Q: What chemical problem does this site on bacterial phosphoheptose isomerase pose?

A: A binder has to cover a largely nonpolar helical face, satisfy the polar groups around it, and hydrogen-bond to the backbone of a neighboring strand. All structures here are modeled, so every effect on binding is a prediction rather than a measurement.

Q: Here is the target: MEQWTKKALLLRQNDKTLFFAGNGASASMASHFSADVAKNAGIRTWVFTDPALLTAVSNDLSYEDSYAEPIKWFMKGGDMLVAISSSGNSPNIVRAVKSALQQGGTVVTLSGMREDNSIRQLGHLNFYLPGNTYGLAETGHAAILHYWMDTIEK

And here is the starting minibinder: SSAEKFLAAIMSGDPKLSIIARAILRDLMEGEPLDEATKEEIKAEHPDAADKVDEVFEYGEGAQEFFNSIQVDDNDNQ

Modelled complex:
């Protein structure tokens, strides 16, 4: 946790952008915390779930590239991605993480279910919640994000 | 589950529930014991919400093993 707080404060200091990505309930968390971090921590944040952007990329390329492709367009070196996937294996989230690493970004992951899941192996800082249900993974991820938000709030 | 009830308190539209739940979450994530001394500190810290502390504290106690199970991998040196 302390390392994430330090990295987030450096983002603010260096005028970098924080991206969030997730699917389903994790997309809702991504949007919610993107707004909270911008409003309460003064860090520039972004999500890729605008209907025009999401439907154009998904329709013209693939859903697996739905976040990875916009990351290539908008992410710069020193930016951060927070990737949220209960399974840790969602193809569009795995590709988003790989794309962010290629852009020179710092990657934080929130995962659960299998201990050997893909995004847990790829991120610089990985939060893994052991559990067999999406409800528990989502609950744990929301708690982590709320606690972390409180540590970076101005 | 206690963890789900605790999260509901964090996200509650009732600011008294939310502020108490966030204080307990801080202590859970920092490894502080959830004992009577901690409960009294939270009541003193938030006197306007002290009447919610017993309820939310029970949820936090029931969720403690769940939050202690979170594992953190730091690969910053790679």
């Amino acid at each position: 946790m302390e390392q994430w707080t330090k990295k987030a404060l450096l983002l603010r200091q260096n005028d970098k952008t924080l991206f969030f990505a997730g699917n389903g309930a994790s997309a809702s968390m991504a949007s919610h915390f993107s707004a909270d971090v911008a409003k309460n921590a003064g860090i520039r944040t972004w999500v890729f779930t605008d209907p025009a952007l999401l439907t154009a990329v998904s329709n013209d390329l693939s859903y697996e590239d739905s976040y990875a492709e916009p990351i290539k367009w908008f992410m710069k070196g020193g930016d951060m991605l927070v990737a949220i996937s209960s399974s840790g294996n969602s193809p569009n989230i795995v590709r988003a993480v790989k794309s962010a690493l290629q852009q020179g970004g710092t990657v934080v992951t929130l995962s659960g279910m299998r201990e050997d899941n893909s995004i847990r192996q790829l991120g610089h800082l990985n939060f893994y919640l052991p559990g067999n249900t999406y409800g528990l993974a989502e609950t744990g991820h929301a708690a982590i994000l709320h606690y972390w938000m409180d540590t970076i709030e101005k | 589950s206690s963890a789900e009830k605790f999260l509901a308190a964090i996200m509650s539209g009732d600011p008294k529930l939310s502020i108490i739940a966030r204080a307990i979450l801080r202590d859970l994530m920092e490894g502080e014991p959830l004992d009577e001394a901690t409960k009294e500190e939270i009541k003193a810290e938030h006197p306007d919400a002290a009447d919610k502390v017993d309820e939310v504290f029970e949820y936090g106690e029931g969720a403690q093993e769940f939050f202690n199970s979170i594992q953190v991998d730091d690969n910053d040196n790679q």

How do they fit together?

A: The binder's helices cover the target helix bearing A143, H146 and Y147, with binder R22 forming a salt bridge to target D150. Binder residues 71 to 74 form a strand alongside target L125 to Y128. This design is the current lead.

Q: Should the binder mutations M29→I and V72→L be avoided?

A: As a pair, yes: predicted binding drops. M29 lies against target Y147 and V72 against target F127, but the mutant cannot be placed reliably on the target, so the cause is unclear.

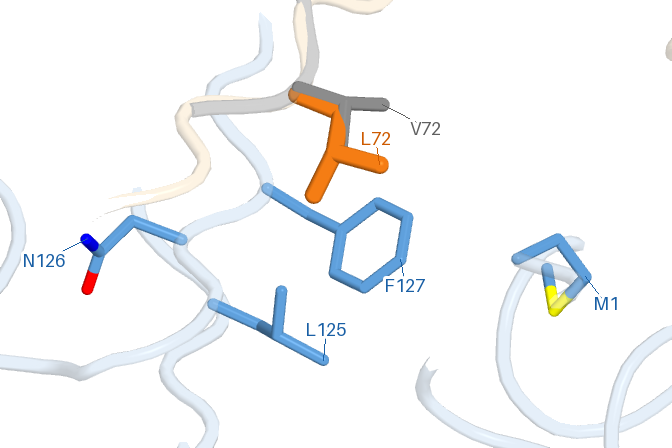
V72→L near target L125, N126 and F127, with the old side chain gray, the new one orange and target residues blue. Throughout, dashed lines are the polar contacts of just the one model drawn; the text goes by what most predictions agree on, which may be fewer bonds.

Q: Do N75→K and D76→F strengthen the binder's hold?

A: Yes, predicted binding improves. In the binder's tail, K75 keeps the backbone pairing with target H124 and trades a hydrogen bond to the G123 backbone for bonds to N126 and the R120 backbone. F76 gives up aspartate's salt bridge with target K7, but nestles among Q3, K7, T106, H124 and L125 and also bonds to the H124 backbone. Lysine's reach and the ring's broad surface may both help. The current lead now carries both mutations.

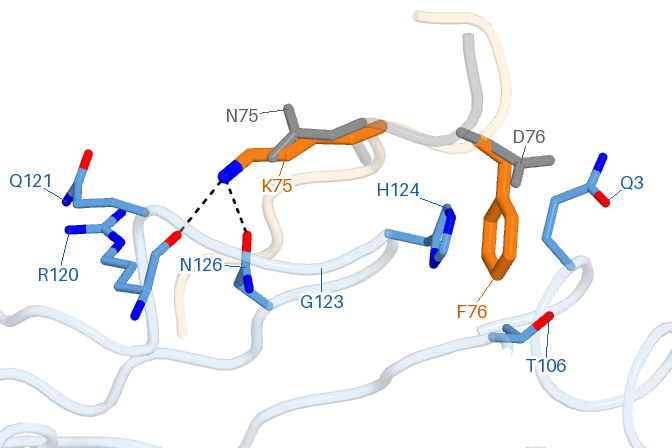
N75→K and D76→F with target Q3, T106, R120, H124 and N126.

Q: How does the mutant with M29→W and D73→Q rank against the current lead?

A: Below it, in the prediction. W29 spreads beyond target Y147 to M1, F127 and I144, but binder E30 stops packing against Y147. Q73 hydrogen-bonds to target N126 and the R120 backbone, yet being neutral, it forfeits the R120 salt bridge. The added contacts apparently don't repay the losses.

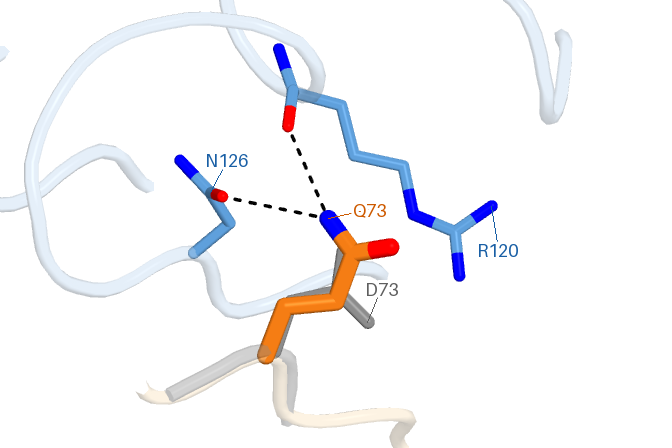
D73→Q beside target R120 and N126.

Q: Suppose I introduce L25→E and F67→Y. What happens to binding?

A: It is predicted to decrease. Helical L25 fits against target A143, H146 and Y147, whereas glutamate keeps only A143, and nearby binder L7, I10 and R26 lose contacts too. Y67 touches A143 just as phenylalanine does. A charge in this nonpolar patch is the likelier culprit.

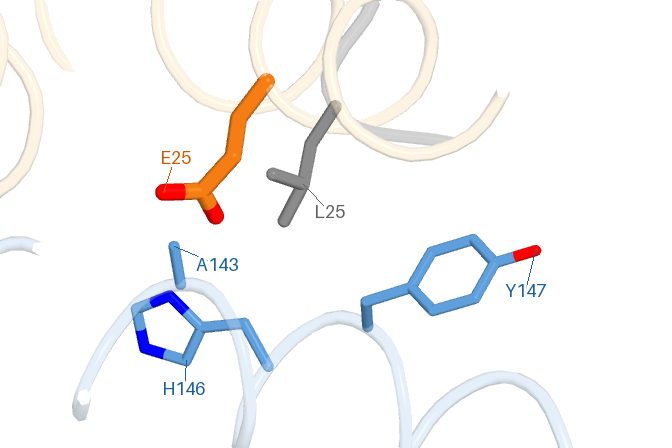
L25→E with target A143, H146 and Y147.

Q: Are E30→K and D73→E predicted to strengthen or weaken binding?

A: Neither; it stays about the same. K30 loses the hydrogen bond to target Y147 and hardly reaches the ring, which suggests that bond is dispensable. E73 preserves the R120 salt bridge and the backbone pairing with N126. The current lead is unchanged.

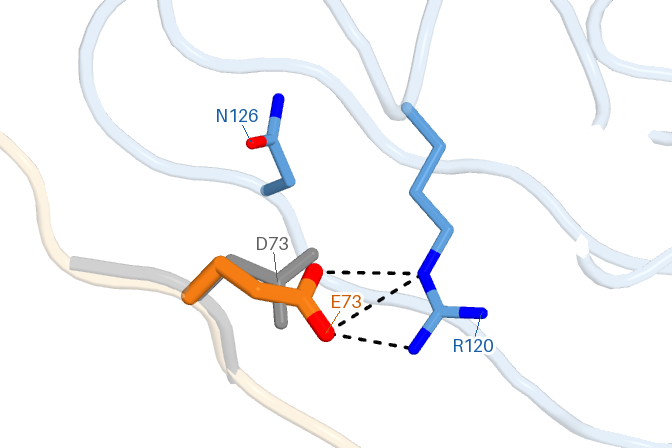
D73→E beside target R120 and N126.

Q: Should M29→Y and K75→R be avoided?

A: Together, yes: modeled binding falls. R75 reproduces lysine's contacts. Y29 keeps target Y147 and adds M1, but binder L25 loses its packing with H146, and E30 its packing with Y147. As with tryptophan, a ring at 29 may disturb its neighbors.

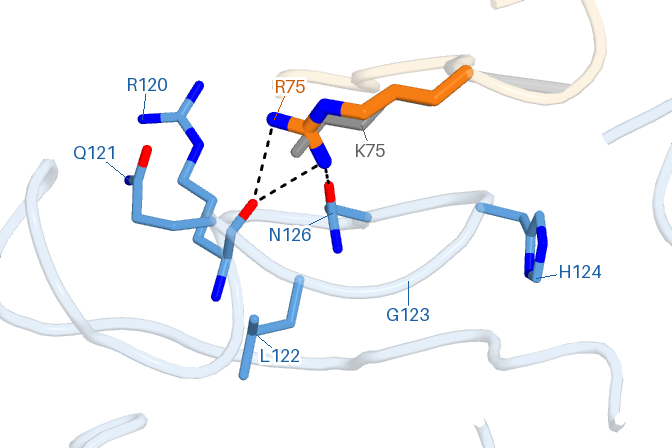
K75→R near target R120, H124 and N126.

Q: Do D74→K and F76→L tighten the binder's grip?

A: No, it is predicted to loosen. K74 leaves target L125 for H124 and the backbones of Q121 and G123. L76 reaches target W4 and bonds to Q3, but loses T106 and the H124 backbone bond. Binder K75 also parts from H124, so the tail seems less well anchored there.

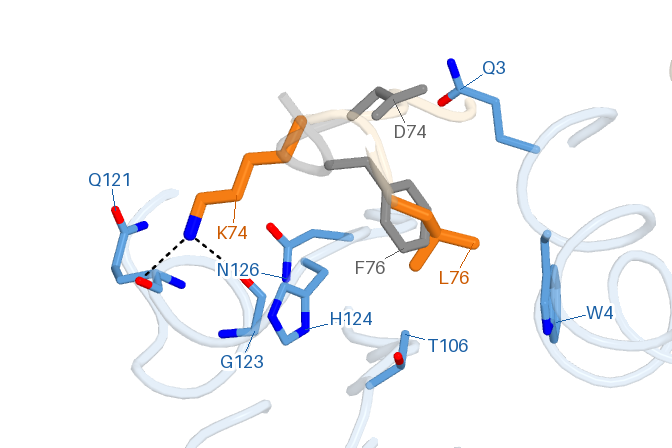
D74→K and F76→L among target Q3, W4, T106, Q121, G123 and H124.

Q: Where does the mutant with M11→E and V72→I rank?

A: Far above the current lead in predicted binding. M11, in the binder's first helix, only grazes target H146, while glutamate packs against it and forms a hydrogen bond. I72 keeps valine's contact with target F127, offering more nonpolar surface with the same strand-friendly branching. The new bond is the more visible change, but either mutation could contribute. Both join the current lead.

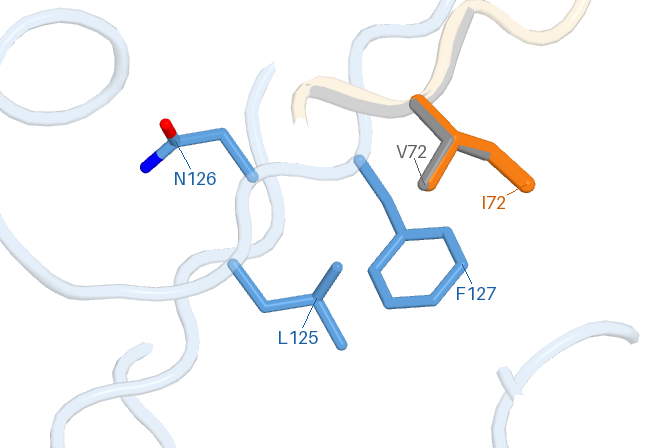
V72→I beside target L125, N126 and F127.

Q: What happens if I introduce L25→E and F66→Y?

A: Predicted binding decreases sharply. E25 again loses target H146 and Y147. Y66, in the binder's last helix, retains phenylalanine's seat on target L129, L136 and G140 and adds a hydrogen bond to the L136 backbone. Suspicion falls mainly on the glutamate.

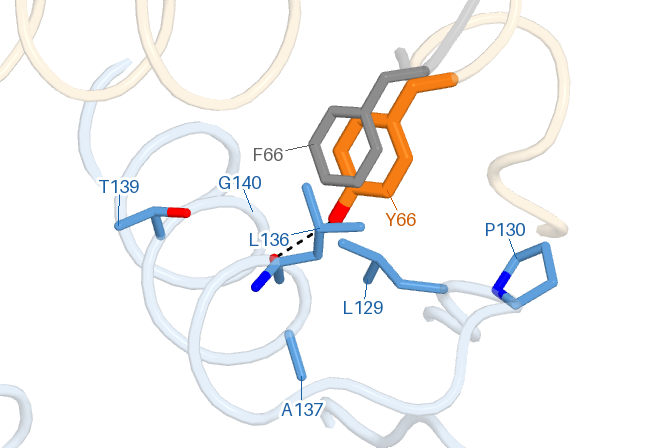
F66→Y with target L129, L136 and G140.

Q: Are R26→K and Q71→E expected to strengthen or weaken binding?

A: Neither; the prediction hardly moves. K26 leans on target Y147 as arginine does. E71 turns a hydrogen bond with target R120 into a salt bridge and stays paired with Y128. Meanwhile binder K75 trades its R120 and N126 bonds for one to Q121, and F76 loses its H124 backbone bond, perhaps offsetting any gain. Neither mutation is kept.

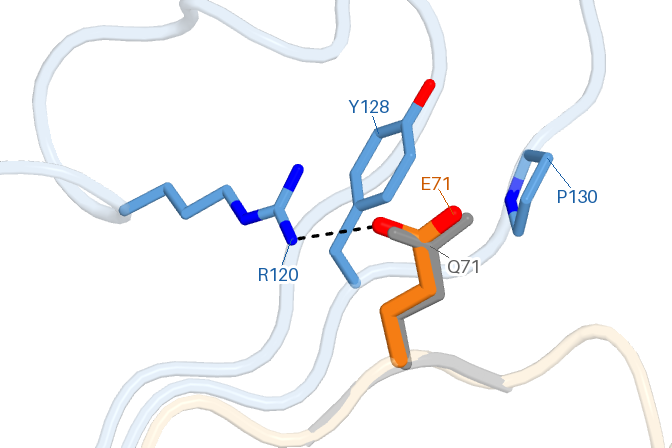
Q71→E with target R120, Y128 and P130.

Q: Should F66→Y with I70→L be avoided?

A: Not necessarily; the pair is predicted to be neutral, and the current lead stays. Y66 again bonds to the target's L136 backbone. L70, in the loop before the binder's strand, keeps target L129 and swaps I144 for F127, while binder F76 loses its H124 backbone bond. Tyrosine's tolerance here points further to L25→E as the trouble in the earlier pairing.

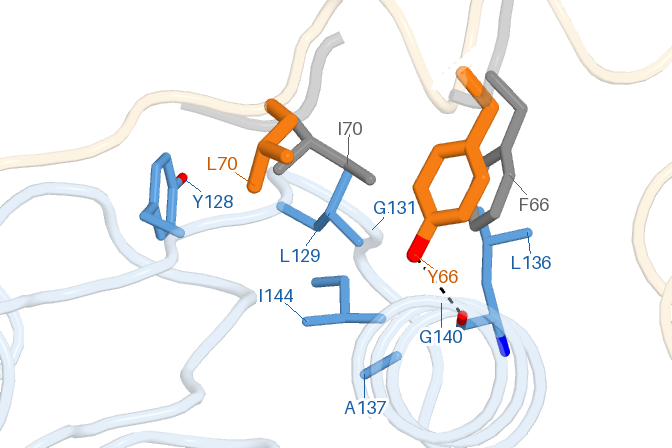
F66→Y and I70→L near target L129, L136, G140 and I144.

Q: Do I72→K and D73→F strengthen the binder's hold?

A: No, modeled binding gets much weaker. K72 still touches target F127, but brings a charge to a nonpolar contact. F73 keeps only the backbone pairing with N126 and cannot form the R120 salt bridge. Binder K75 and F76 lose hydrogen bonds too, though those same losses occur in a neutral mutant, so the strand's side chains probably matter more.

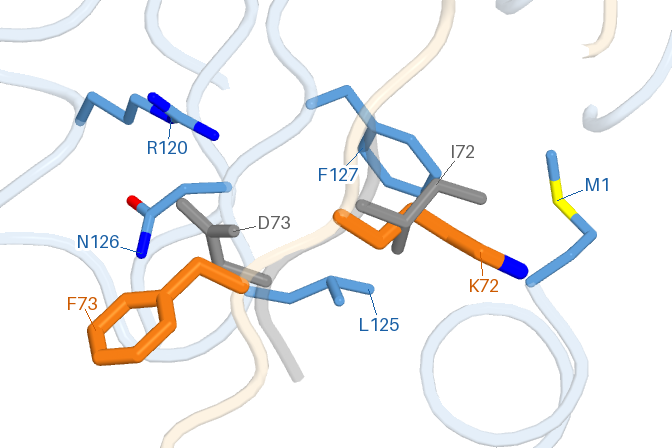
I72→K and D73→F with target R120, N126 and F127.

Q: How does the mutant with A3→S and S69→D compare with the current lead?

A: It ranks lower in predicted binding. Binder residue 3 only brushes target T139 either way, and D69 rests on target P130 as serine does. The tail's hydrogen bonds shift much as they do in a neutral mutant, so the contacts don't explain this drop.

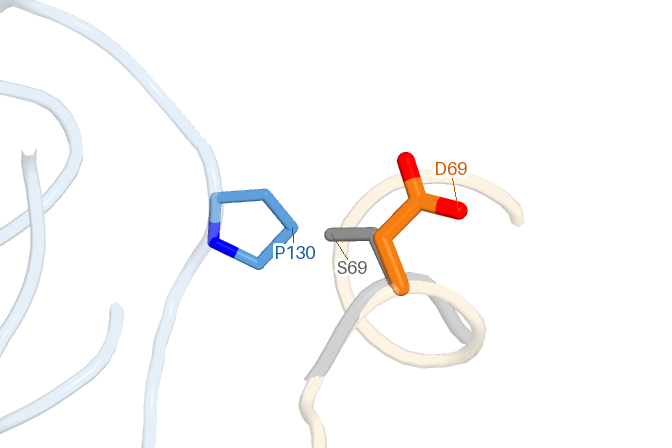
S69→D beside target P130.

Q: Suppose I introduce L25→F and F66→I. What happens?

A: Computed binding falls steeply. I66 makes no lasting contact, vacating the patch on target L129, L136 and G140. F25 gains target I144 but loses H146, as do binder I10 and the hydrogen bond from E11. Both mutations are hydrophobic, so shape appears to matter as well as greasiness.

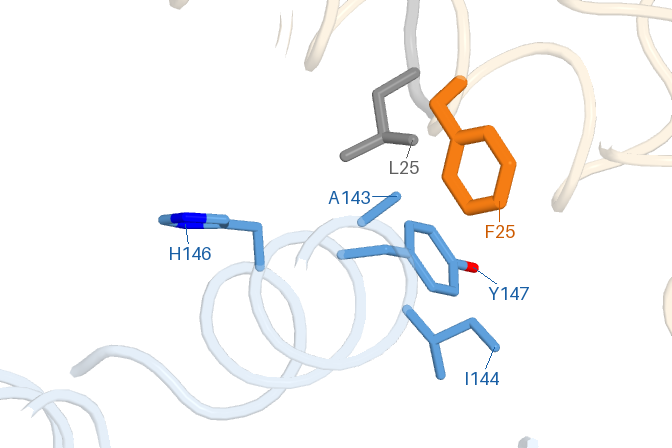
L25→F with target A143, I144, H146 and Y147.

Q: Are R22→F and D74→E predicted to strengthen or weaken binding?

A: To weaken it greatly. Helical R22 bonds to target H146 and D150, which phenylalanine cannot do, while D74 rests on target L125. No dependable bound arrangement emerges for the mutant, so blaming the lost arginine is only a chemical inference.

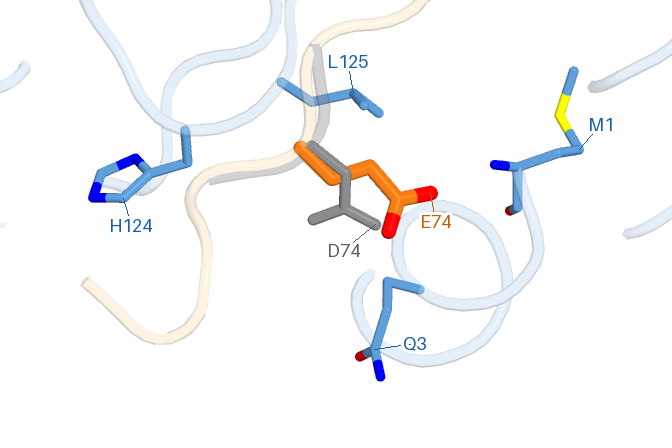
D74→E near target Q3, H124 and L125.

Q: Should R22→N with I70→L be avoided?

A: Yes, predicted binding drops. Shorter, uncharged N22 holds neither target H146 nor D150, and L70 again trades I144 for F127. Binder E4 and M29 pick up packing on target T139 and I144, while F76 loses its H124 backbone bond. Since I70→L is tolerated alongside F66→Y, position 22 is the likelier cause.

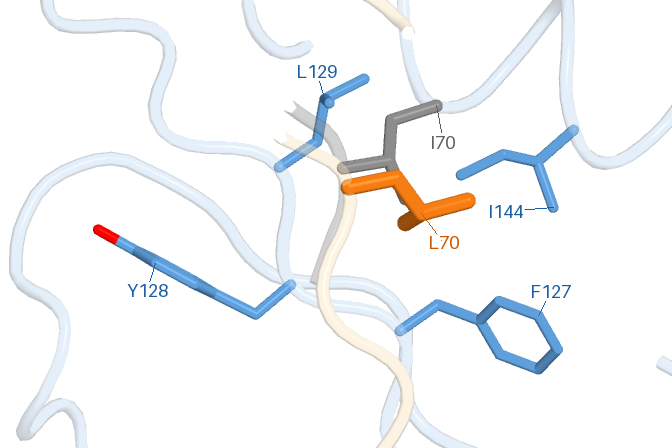
I70→L with target F127, L129 and I144.

Q: Do R22→F and Q71→N improve the binder's hold?

A: No, it is predicted to be far weaker. F22 packs against target A143 and H146 but loses arginine's polar bonds. Binder L7 comes off A142, I10 comes off H146, and E11 loses its hydrogen bond. N71 stays paired with target Y128 but seems too short to reach R120.

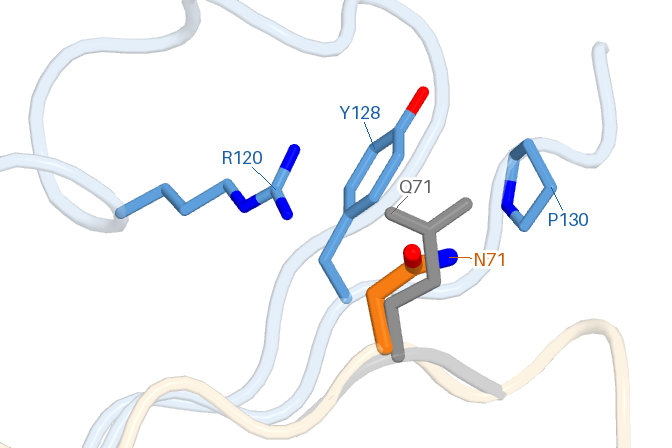
Q71→N with target R120, Y128 and P130.

Q: How does the mutant with R22→L and Q71→F rank?

A: Far below the current lead, by prediction. L22 merely packs on target H146, and F71 exchanges the R120 hydrogen bond for contact with P130. Binder F66 gains A143, but L7, I10 and E11 suffer the same losses as with F22. A hydrophobic residue at 22 may unsettle the first helix, which would fit asparagine's milder penalty, though the accompanying mutations differ.

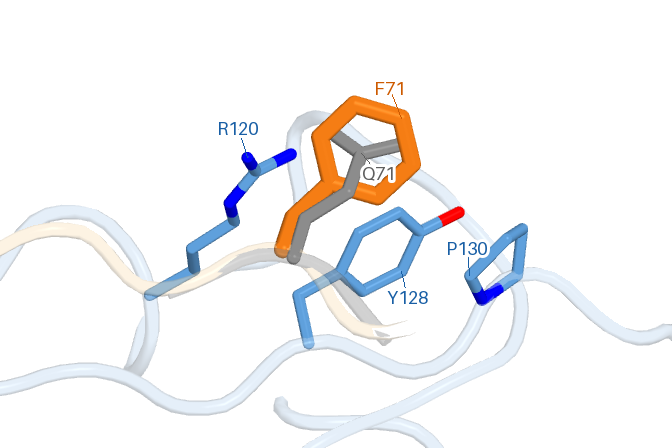
Q71→F with target R120, Y128 and P130.

Q: Which design comes out best?

A: The one carrying M11→E, V72→I, N75→K and D76→F. It is predicted to bind far better than the start, with a confidently modeled interface.

Its sequence: SSAEKFLAAIESGDPKLSIIARAILRDLMEGEPLDEATKEEIKAEHPDAADKVDEVFEYGEGAQEFFNSIQIDDKFNQ

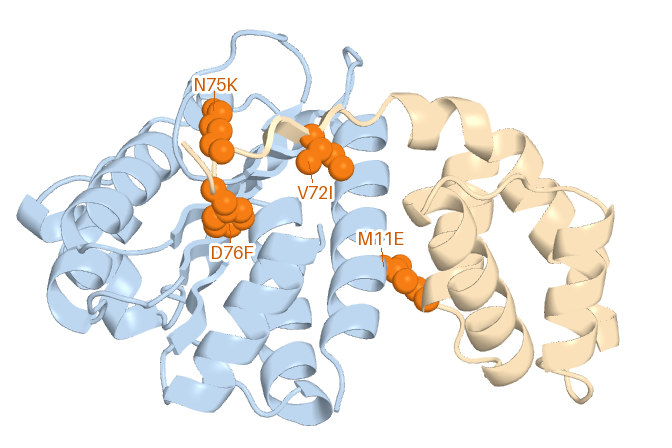
The final complex, with the target pale blue, the binder pale orange and side chains that differ from the start as orange spheres.

Q: What does this target want from a binder?

A: Because the mutations come in pairs, individual preferences remain inferences. On the helical face, the predictions favor arginine at binder position 22 for target H146 and D150, glutamate at 11 for H146, leucine at 25 and methionine at 29 against Y147, and an aromatic ring at 66 over L129, L136 and G140.

Along the strand, they favor backbone pairing supported by glutamine or glutamate at 71 and an acid at 73, both facing target R120, with isoleucine at 72 on F127. In the tail, they favor lysine at 75 and phenylalanine at 76 around target H124.

Positions 26, 30 and 70 tolerate the substitutions tried. The predictions argue against replacing R22, putting a charge at 25 or 72, adding a bulky ring at 25 or 29, or giving up the ring at 66 or the acid at 73.